User: What surface does this minibinder cover on its target, phospholipase A2 from Varanus komodoensis?

Target: MESLGSFSPTLGSSAMSARNLLQFRNMIKCANPNSNPVVDYSDYGCYCGLGGKGTPVDELDTCCWTHDNCYHQAKRLPACRFLVDNPYTKSYKYSCSGKEITCTDDDDECALFICNCDRSAAICFAGAPYNKEYWKLDTSKYCK

Starting binder: MTAEELTKKQVALKKAGKYDEAHDIDIELAKNPKNIDFLASYYGFSEEEKKLLKKLAKEYLKEQ

Advisor: It covers a largely helical stretch of the target from Ser14 to Arg19 and a loop from Pro78 to Lys90, which contains the hydrophobic run Phe82, Leu83 and Val84. All structures and binding outcomes here are predictions, with no measurements behind them.

User: Call the best design so far the parent. Suppose Asp26Phe and Leu56Met go into it. What happens to binding?

Advisor: It is predicted to weaken greatly. The binder's Asp26 lies against target Phe82 and Leu83 and hydrogen-bonds to the Leu83 backbone, while Leu56 rests on target Tyr88. The mutant has no reliable pose. Phenylalanine cannot make that side-chain bond, a plausible cause, though Leu56Met may contribute.

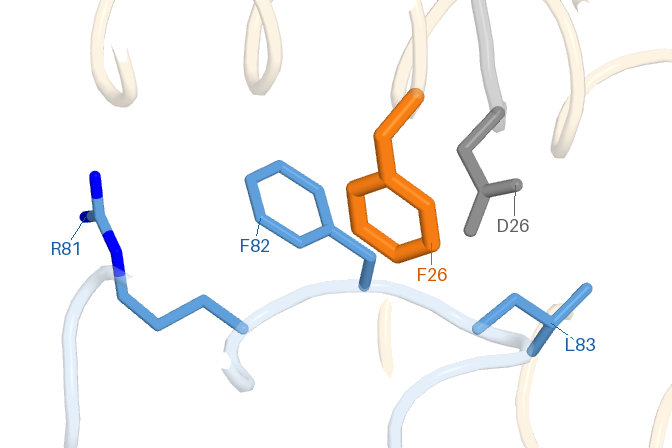
Asp26Phe by target Arg81, Phe82 and Leu83, with the old side chain gray, the new one orange and target residues blue. These views use one predicted model apiece and draw its polar contacts as dashes; the description keeps to bonds found in a majority of the models.

User: What would you expect from Tyr19Gln, His23Ile and Leu56Glu?

Advisor: Probably weaker binding. The parent's Tyr19 covers target Pro78, Ala79 and Phe82, and its His23 grazes Arg81 and Phe82. The mutant's placement is uncertain, but trading Tyr19 and Leu56 for polar side chains may sacrifice hydrophobic contact.

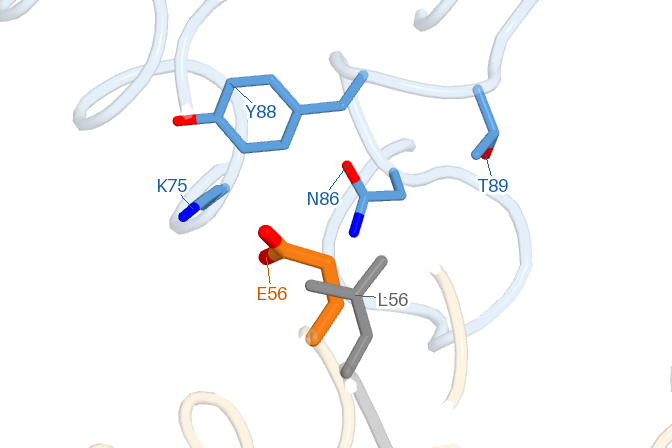
Leu56Glu by target Lys75, Asn86, Tyr88 and Thr89.

User: With Leu39Arg and Tyr43His, is binding tighter or looser?

Advisor: Far looser, by prediction. The binder's Leu39 brushes target Leu83, and Tyr43 leans on target Val84. No dependable pose emerges, perhaps because a charge and a smaller polar ring suit this greasy patch poorly.

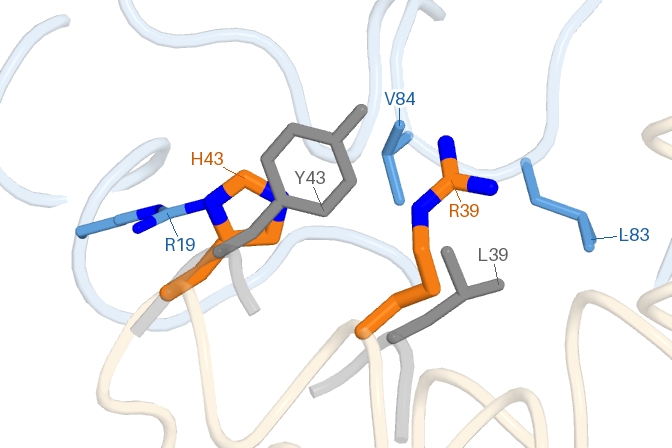
Tyr43His and Leu39Arg, overlaid on the parent's pose, by target Arg19, Leu83 and Val84.

User: Predict the consequence of Ala57Gly for target engagement.

Advisor: Probably no change, so the parent stays. Either residue only skims target Leu83, suggesting the methyl group adds little. The binder's His23 gains a hydrogen bond to the target's Arg81 backbone, while Tyr60 loses its packing against Leu83.

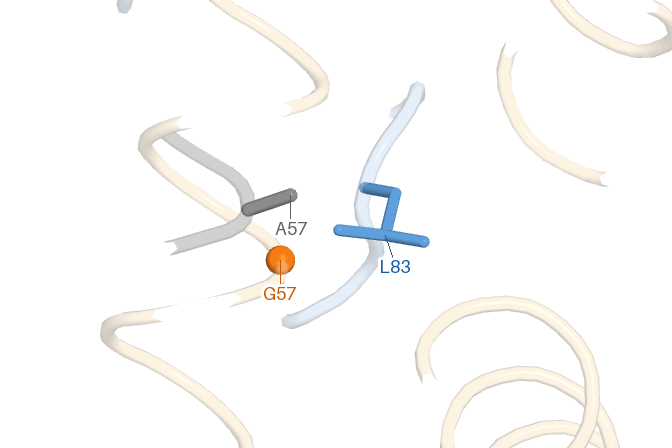
Ala57Gly by target Leu83.

User: Would ordering Asp26Lys give me a better binder?

Advisor: No, a worse one is predicted, with no trustworthy pose. This lone mutation points to Asp26 itself. Its carboxylate probably accepts a hydrogen bond from the target's Leu83 backbone, which lysine's positively charged amine cannot do.

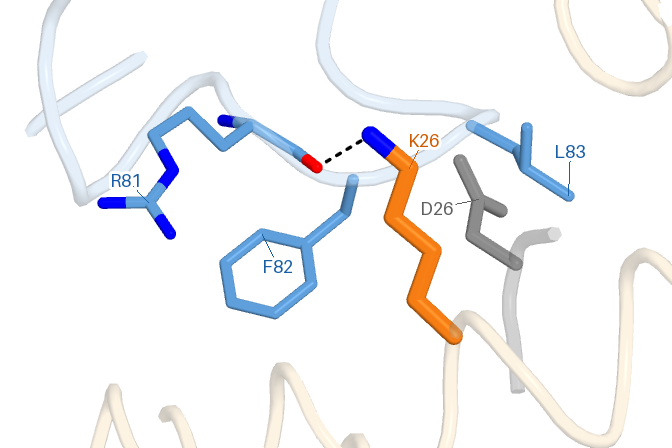
Asp26Lys by target Arg81, Phe82 and Leu83.

User: Is binding preserved, improved or reduced after Asp26Arg, Leu52Tyr and Glu63Asp?

Advisor: Sharply reduced in the model, which cannot place the mutant firmly. Asp26's bond is forfeited again, and tyrosine may crowd the spot where Leu52 meets target Ala15, Met16 and Ser17. Glu63 hardly reaches target Gly5, so it seems less likely to matter.

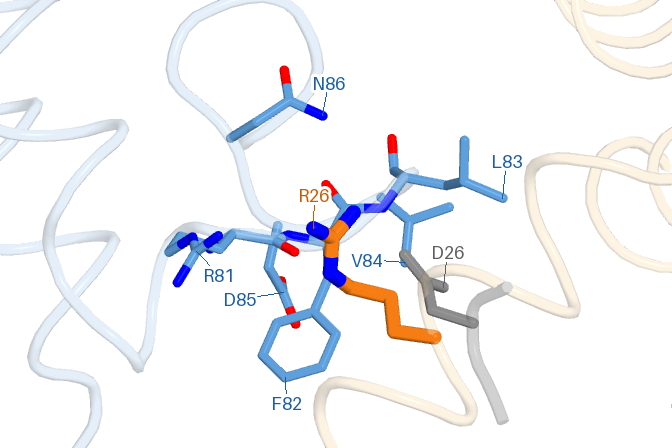
Asp26Arg, overlaid on the parent's pose, by target Arg81 through Asn86.

User: Suppose Asp26Trp and Lys55Trp are introduced. What happens?

Advisor: Binding likely weakens greatly, and the pose is unresolved. Lys55 has no lasting target contact, so suspicion falls on swapping Asp26's small hydrogen-bond acceptor for a bulky ring.

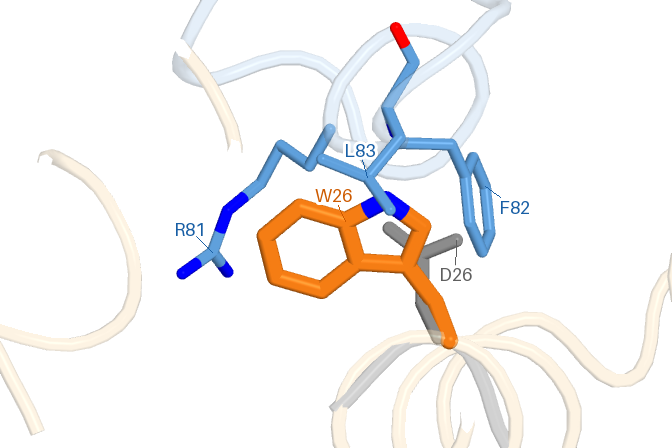
Asp26Trp, overlaid on the parent's pose, by target Arg81, Phe82 and Leu83.

User: What do you expect from Leu29Ile, Phe45Trp and Ala57Gly?

Advisor: Probably stronger binding, making this mutant the parent. In the binder's loop, Phe45 contacts target Arg19 and Val84, whereas Trp45 contacts Val84 and Thr89. Ile29 newly grazes target Leu83, Gly57 still skims it, and Asp26 stops packing against it. Ala57Gly alone is neutral, so the other mutations probably account for the gain, though their shares are unknown.

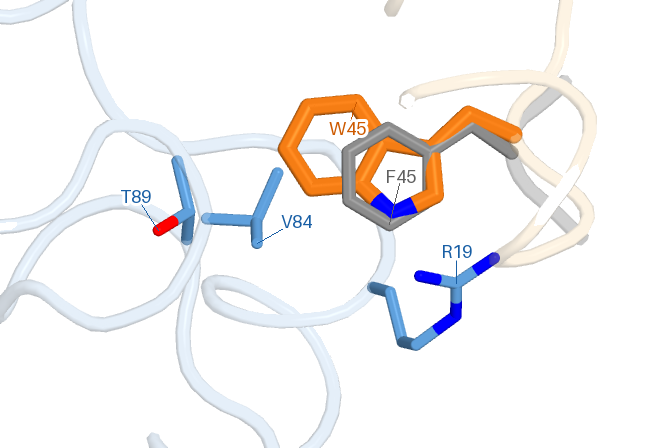
Phe45Trp by target Arg19, Val84 and Thr89.

User: Do Gln10Phe and Trp45Phe make binding tighter or looser?

Advisor: Tighter, as modelled, and both carry forward. In the binder's first helix, Gln10 scarcely meets target Phe82, but Phe10 settles against it, plausibly a favorable aromatic pairing. The restored Phe45 keeps target Val84 and gives up Thr89. The binder's Lys14 now presses on target Asp85, and target Arg81 gains a salt bridge from Asp20 and a hydrogen bond from Tyr19's backbone.

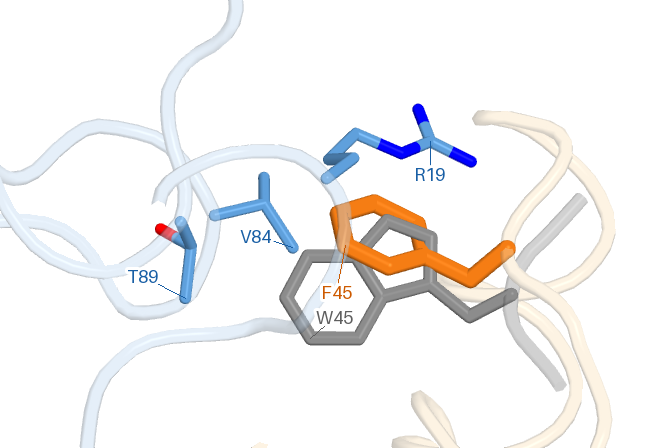
Trp45Phe by target Arg19, Val84 and Thr89.

User: Predict how Phe10Ser and His23Asn affect engagement.

Advisor: Probably much weaker engagement. Ser10 loses target Phe82, and Asn23 only brushes target Arg81 and Phe82, where this parent's His23 sits snugly. The binder shifts, and Tyr19's backbone bond goes. Removing both rings likely leaves Phe82 poorly covered.

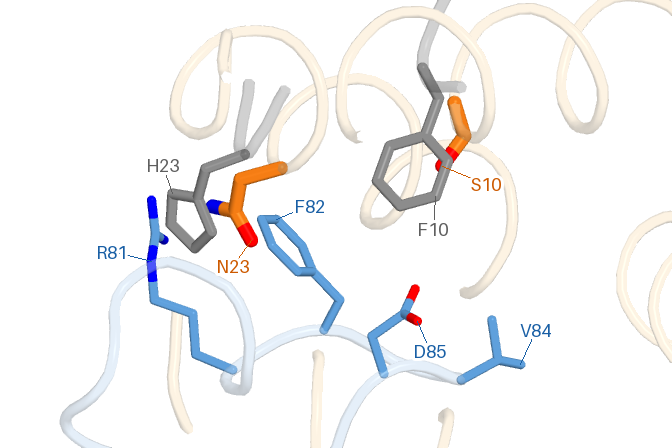
His23Asn and Phe10Ser by target Arg81, Phe82, Val84 and Asp85.

User: Would ordering Phe10Ser with Phe45Val and Leu53Ile give me a better binder?

Advisor: No, the prediction is far worse. Ser10 and Val45 let go of target Phe82 and Val84, respectively. Leu53 spans target Leu83, Val84 and Thr89, but Ile53 reaches only Leu83. The pose moves, and the binder's Lys14 loses packing too. These shorter or differently branched side chains seem to leave gaps around the target's loop.

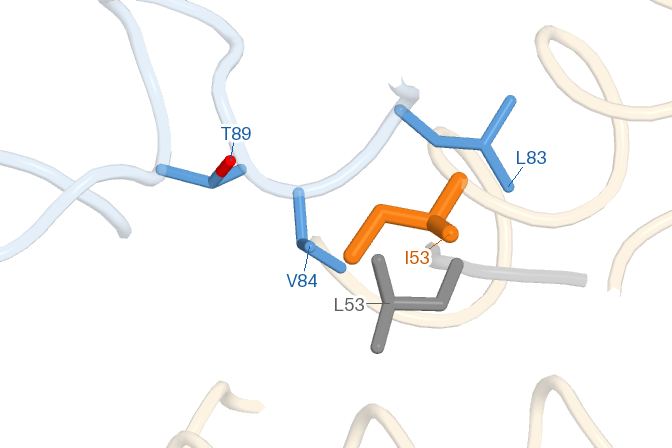
Leu53Ile by target Leu83, Val84 and Thr89.

User: Is binding preserved, improved or reduced by Glu49Pro and Leu53Val?

Advisor: Reduced, the model suggests. Glu49 touches target Ser17 and forms a salt bridge with target Arg19, while uncharged Pro49 merely rests on Arg19. Val53 keeps only target Leu83, like isoleucine, hinting that leucine's shape matters. The bonds from the binder's Tyr19 and Asp20 to target Arg81 also disappear.

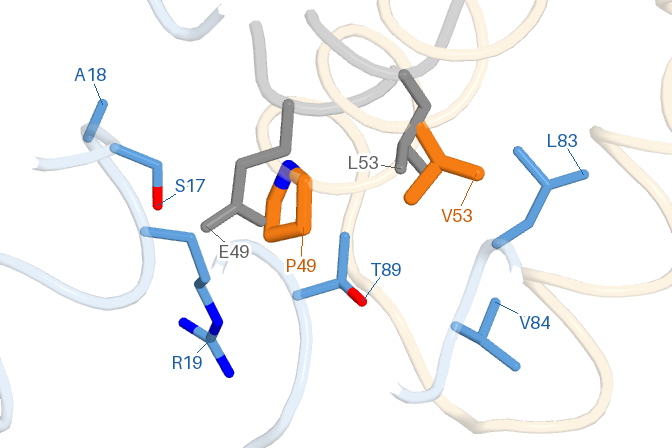
Leu53Val and Glu49Pro by target Ser17, Ala18, Arg19, Leu83, Val84 and Thr89.

User: Suppose His23Tyr goes in. What happens to binding?

Advisor: It likely improves, and this mutant becomes the parent. Tyr23, in the second helix, lies against target Arg81 and Phe82 as histidine does, and its larger ring may cover them better. The binder's Phe10 gains target Val84, and Asp26 and Leu39 close on Leu83, although Ile36's contact there and Tyr19's backbone bond are lost.

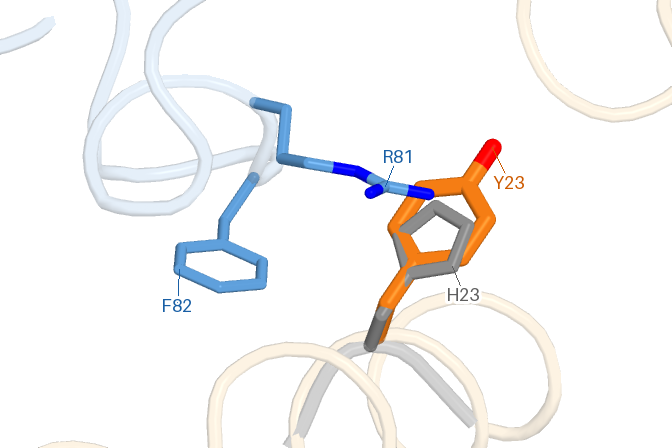
His23Tyr by target Arg81 and Phe82.

User: What should Glu49Asp and Tyr60Gln do to binding?

Advisor: Probably strengthen it, so both join the parent. The shorter Asp49 keeps target Ser17 but trades the Arg19 salt bridge for contact with Ala18 and a hydrogen bond to its backbone. Gln60 retains Tyr60's bond to the target's Arg81 backbone, while shedding the one to Phe82 and the ring's packing. The binder's Tyr19 and Tyr43 backbones gain bonds to target Arg81 and Arg19, respectively. Better-placed hydrogen bonds may outweigh the losses, but neither mutation can be credited alone.

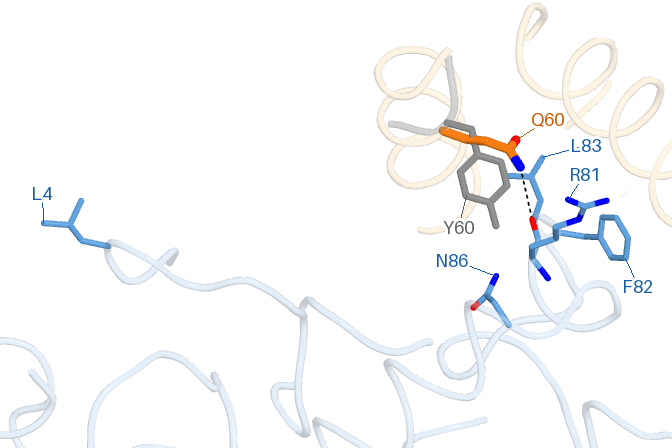
Tyr60Gln by target Leu4, Arg81, Phe82, Leu83 and Asn86.

User: With Phe45Val and Asp49Gly, is binding tighter or looser?

Advisor: Much looser, by prediction. This parent's Phe45 reaches target Arg19, Val84 and Thr89, and Asp49 holds target Ser17 and Ala18. Neither replacement keeps a stable contact, probably because both are too small, and Tyr43's backbone bond vanishes.

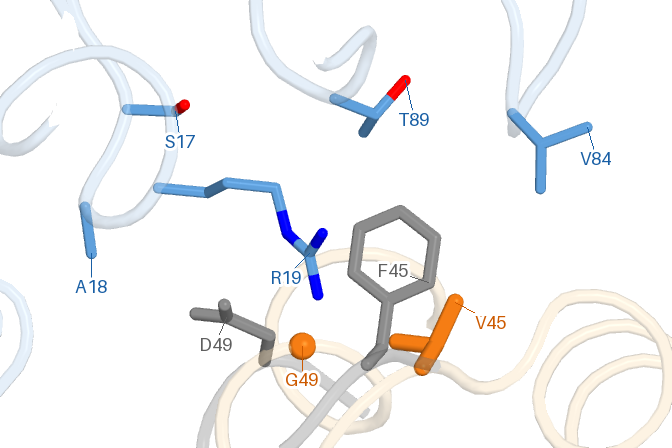
Asp49Gly and Phe45Val by target Ser17, Ala18, Arg19, Val84 and Thr89.

User: Predict the effect of Asp26Ser, Tyr43Phe and Asp49Gln on engagement.

Advisor: Probably far weaker engagement, with no convincing pose. Both aspartates bond to the target's backbone, at Leu83 and Ala18, and neutral side chains of different lengths may not substitute. Tyr43, beside target Val84, also loses its hydroxyl, and the effects cannot be separated.

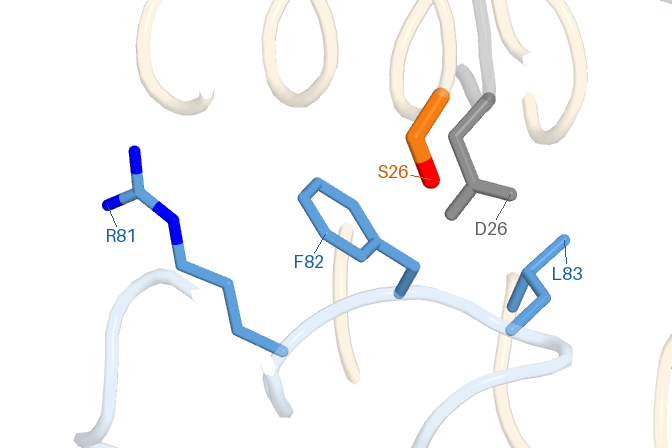
Asp26Ser by target Arg81, Phe82 and Leu83.

User: Which design is best overall?

Advisor: The one carrying Gln10Phe, His23Tyr, Leu29Ile, Glu49Asp, Ala57Gly and Tyr60Gln. It is predicted to bind far better than the start, with a confidently modelled interface.

Final binder: MTAEELTKKFVALKKAGKYDEAYDIDIEIAKNPKNIDFLASYYGFSEEDKKLLKKLGKEQLKEQ

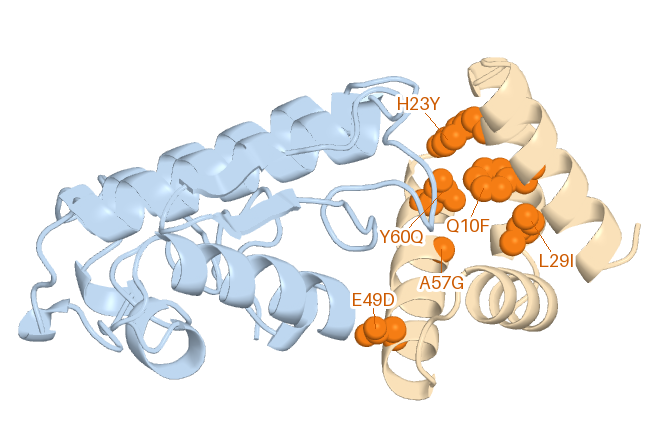
The final complex, with the target pale blue, the binder pale orange and side chains that differ from the start as orange spheres.

User: What does this target want from a binder?

Advisor: The predictions favor hydrophobic cover for its loop. Aromatic rings at binder positions 10, 19 and 23 surround target Phe82, while Leu39, Tyr43, Phe45 and Leu53 cover Leu83 and Val84. The binder's Leu52 lies along target Ala15 to Ser17.

They also favor polar anchors: the binder's Asp26, Asp49 and Gln60 bond to the target's backbone at Leu83, Ala18 and Arg81, while Lys14 and Asp20 pair with target Asp85 and Arg81.

They argue against replacing Asp26, since every mutant that does so fares worse. Small or polar residues in place of those rings, valine or isoleucine at 53, and proline, glycine or glutamine at 49 also look unfavorable, though that evidence comes from combined mutations.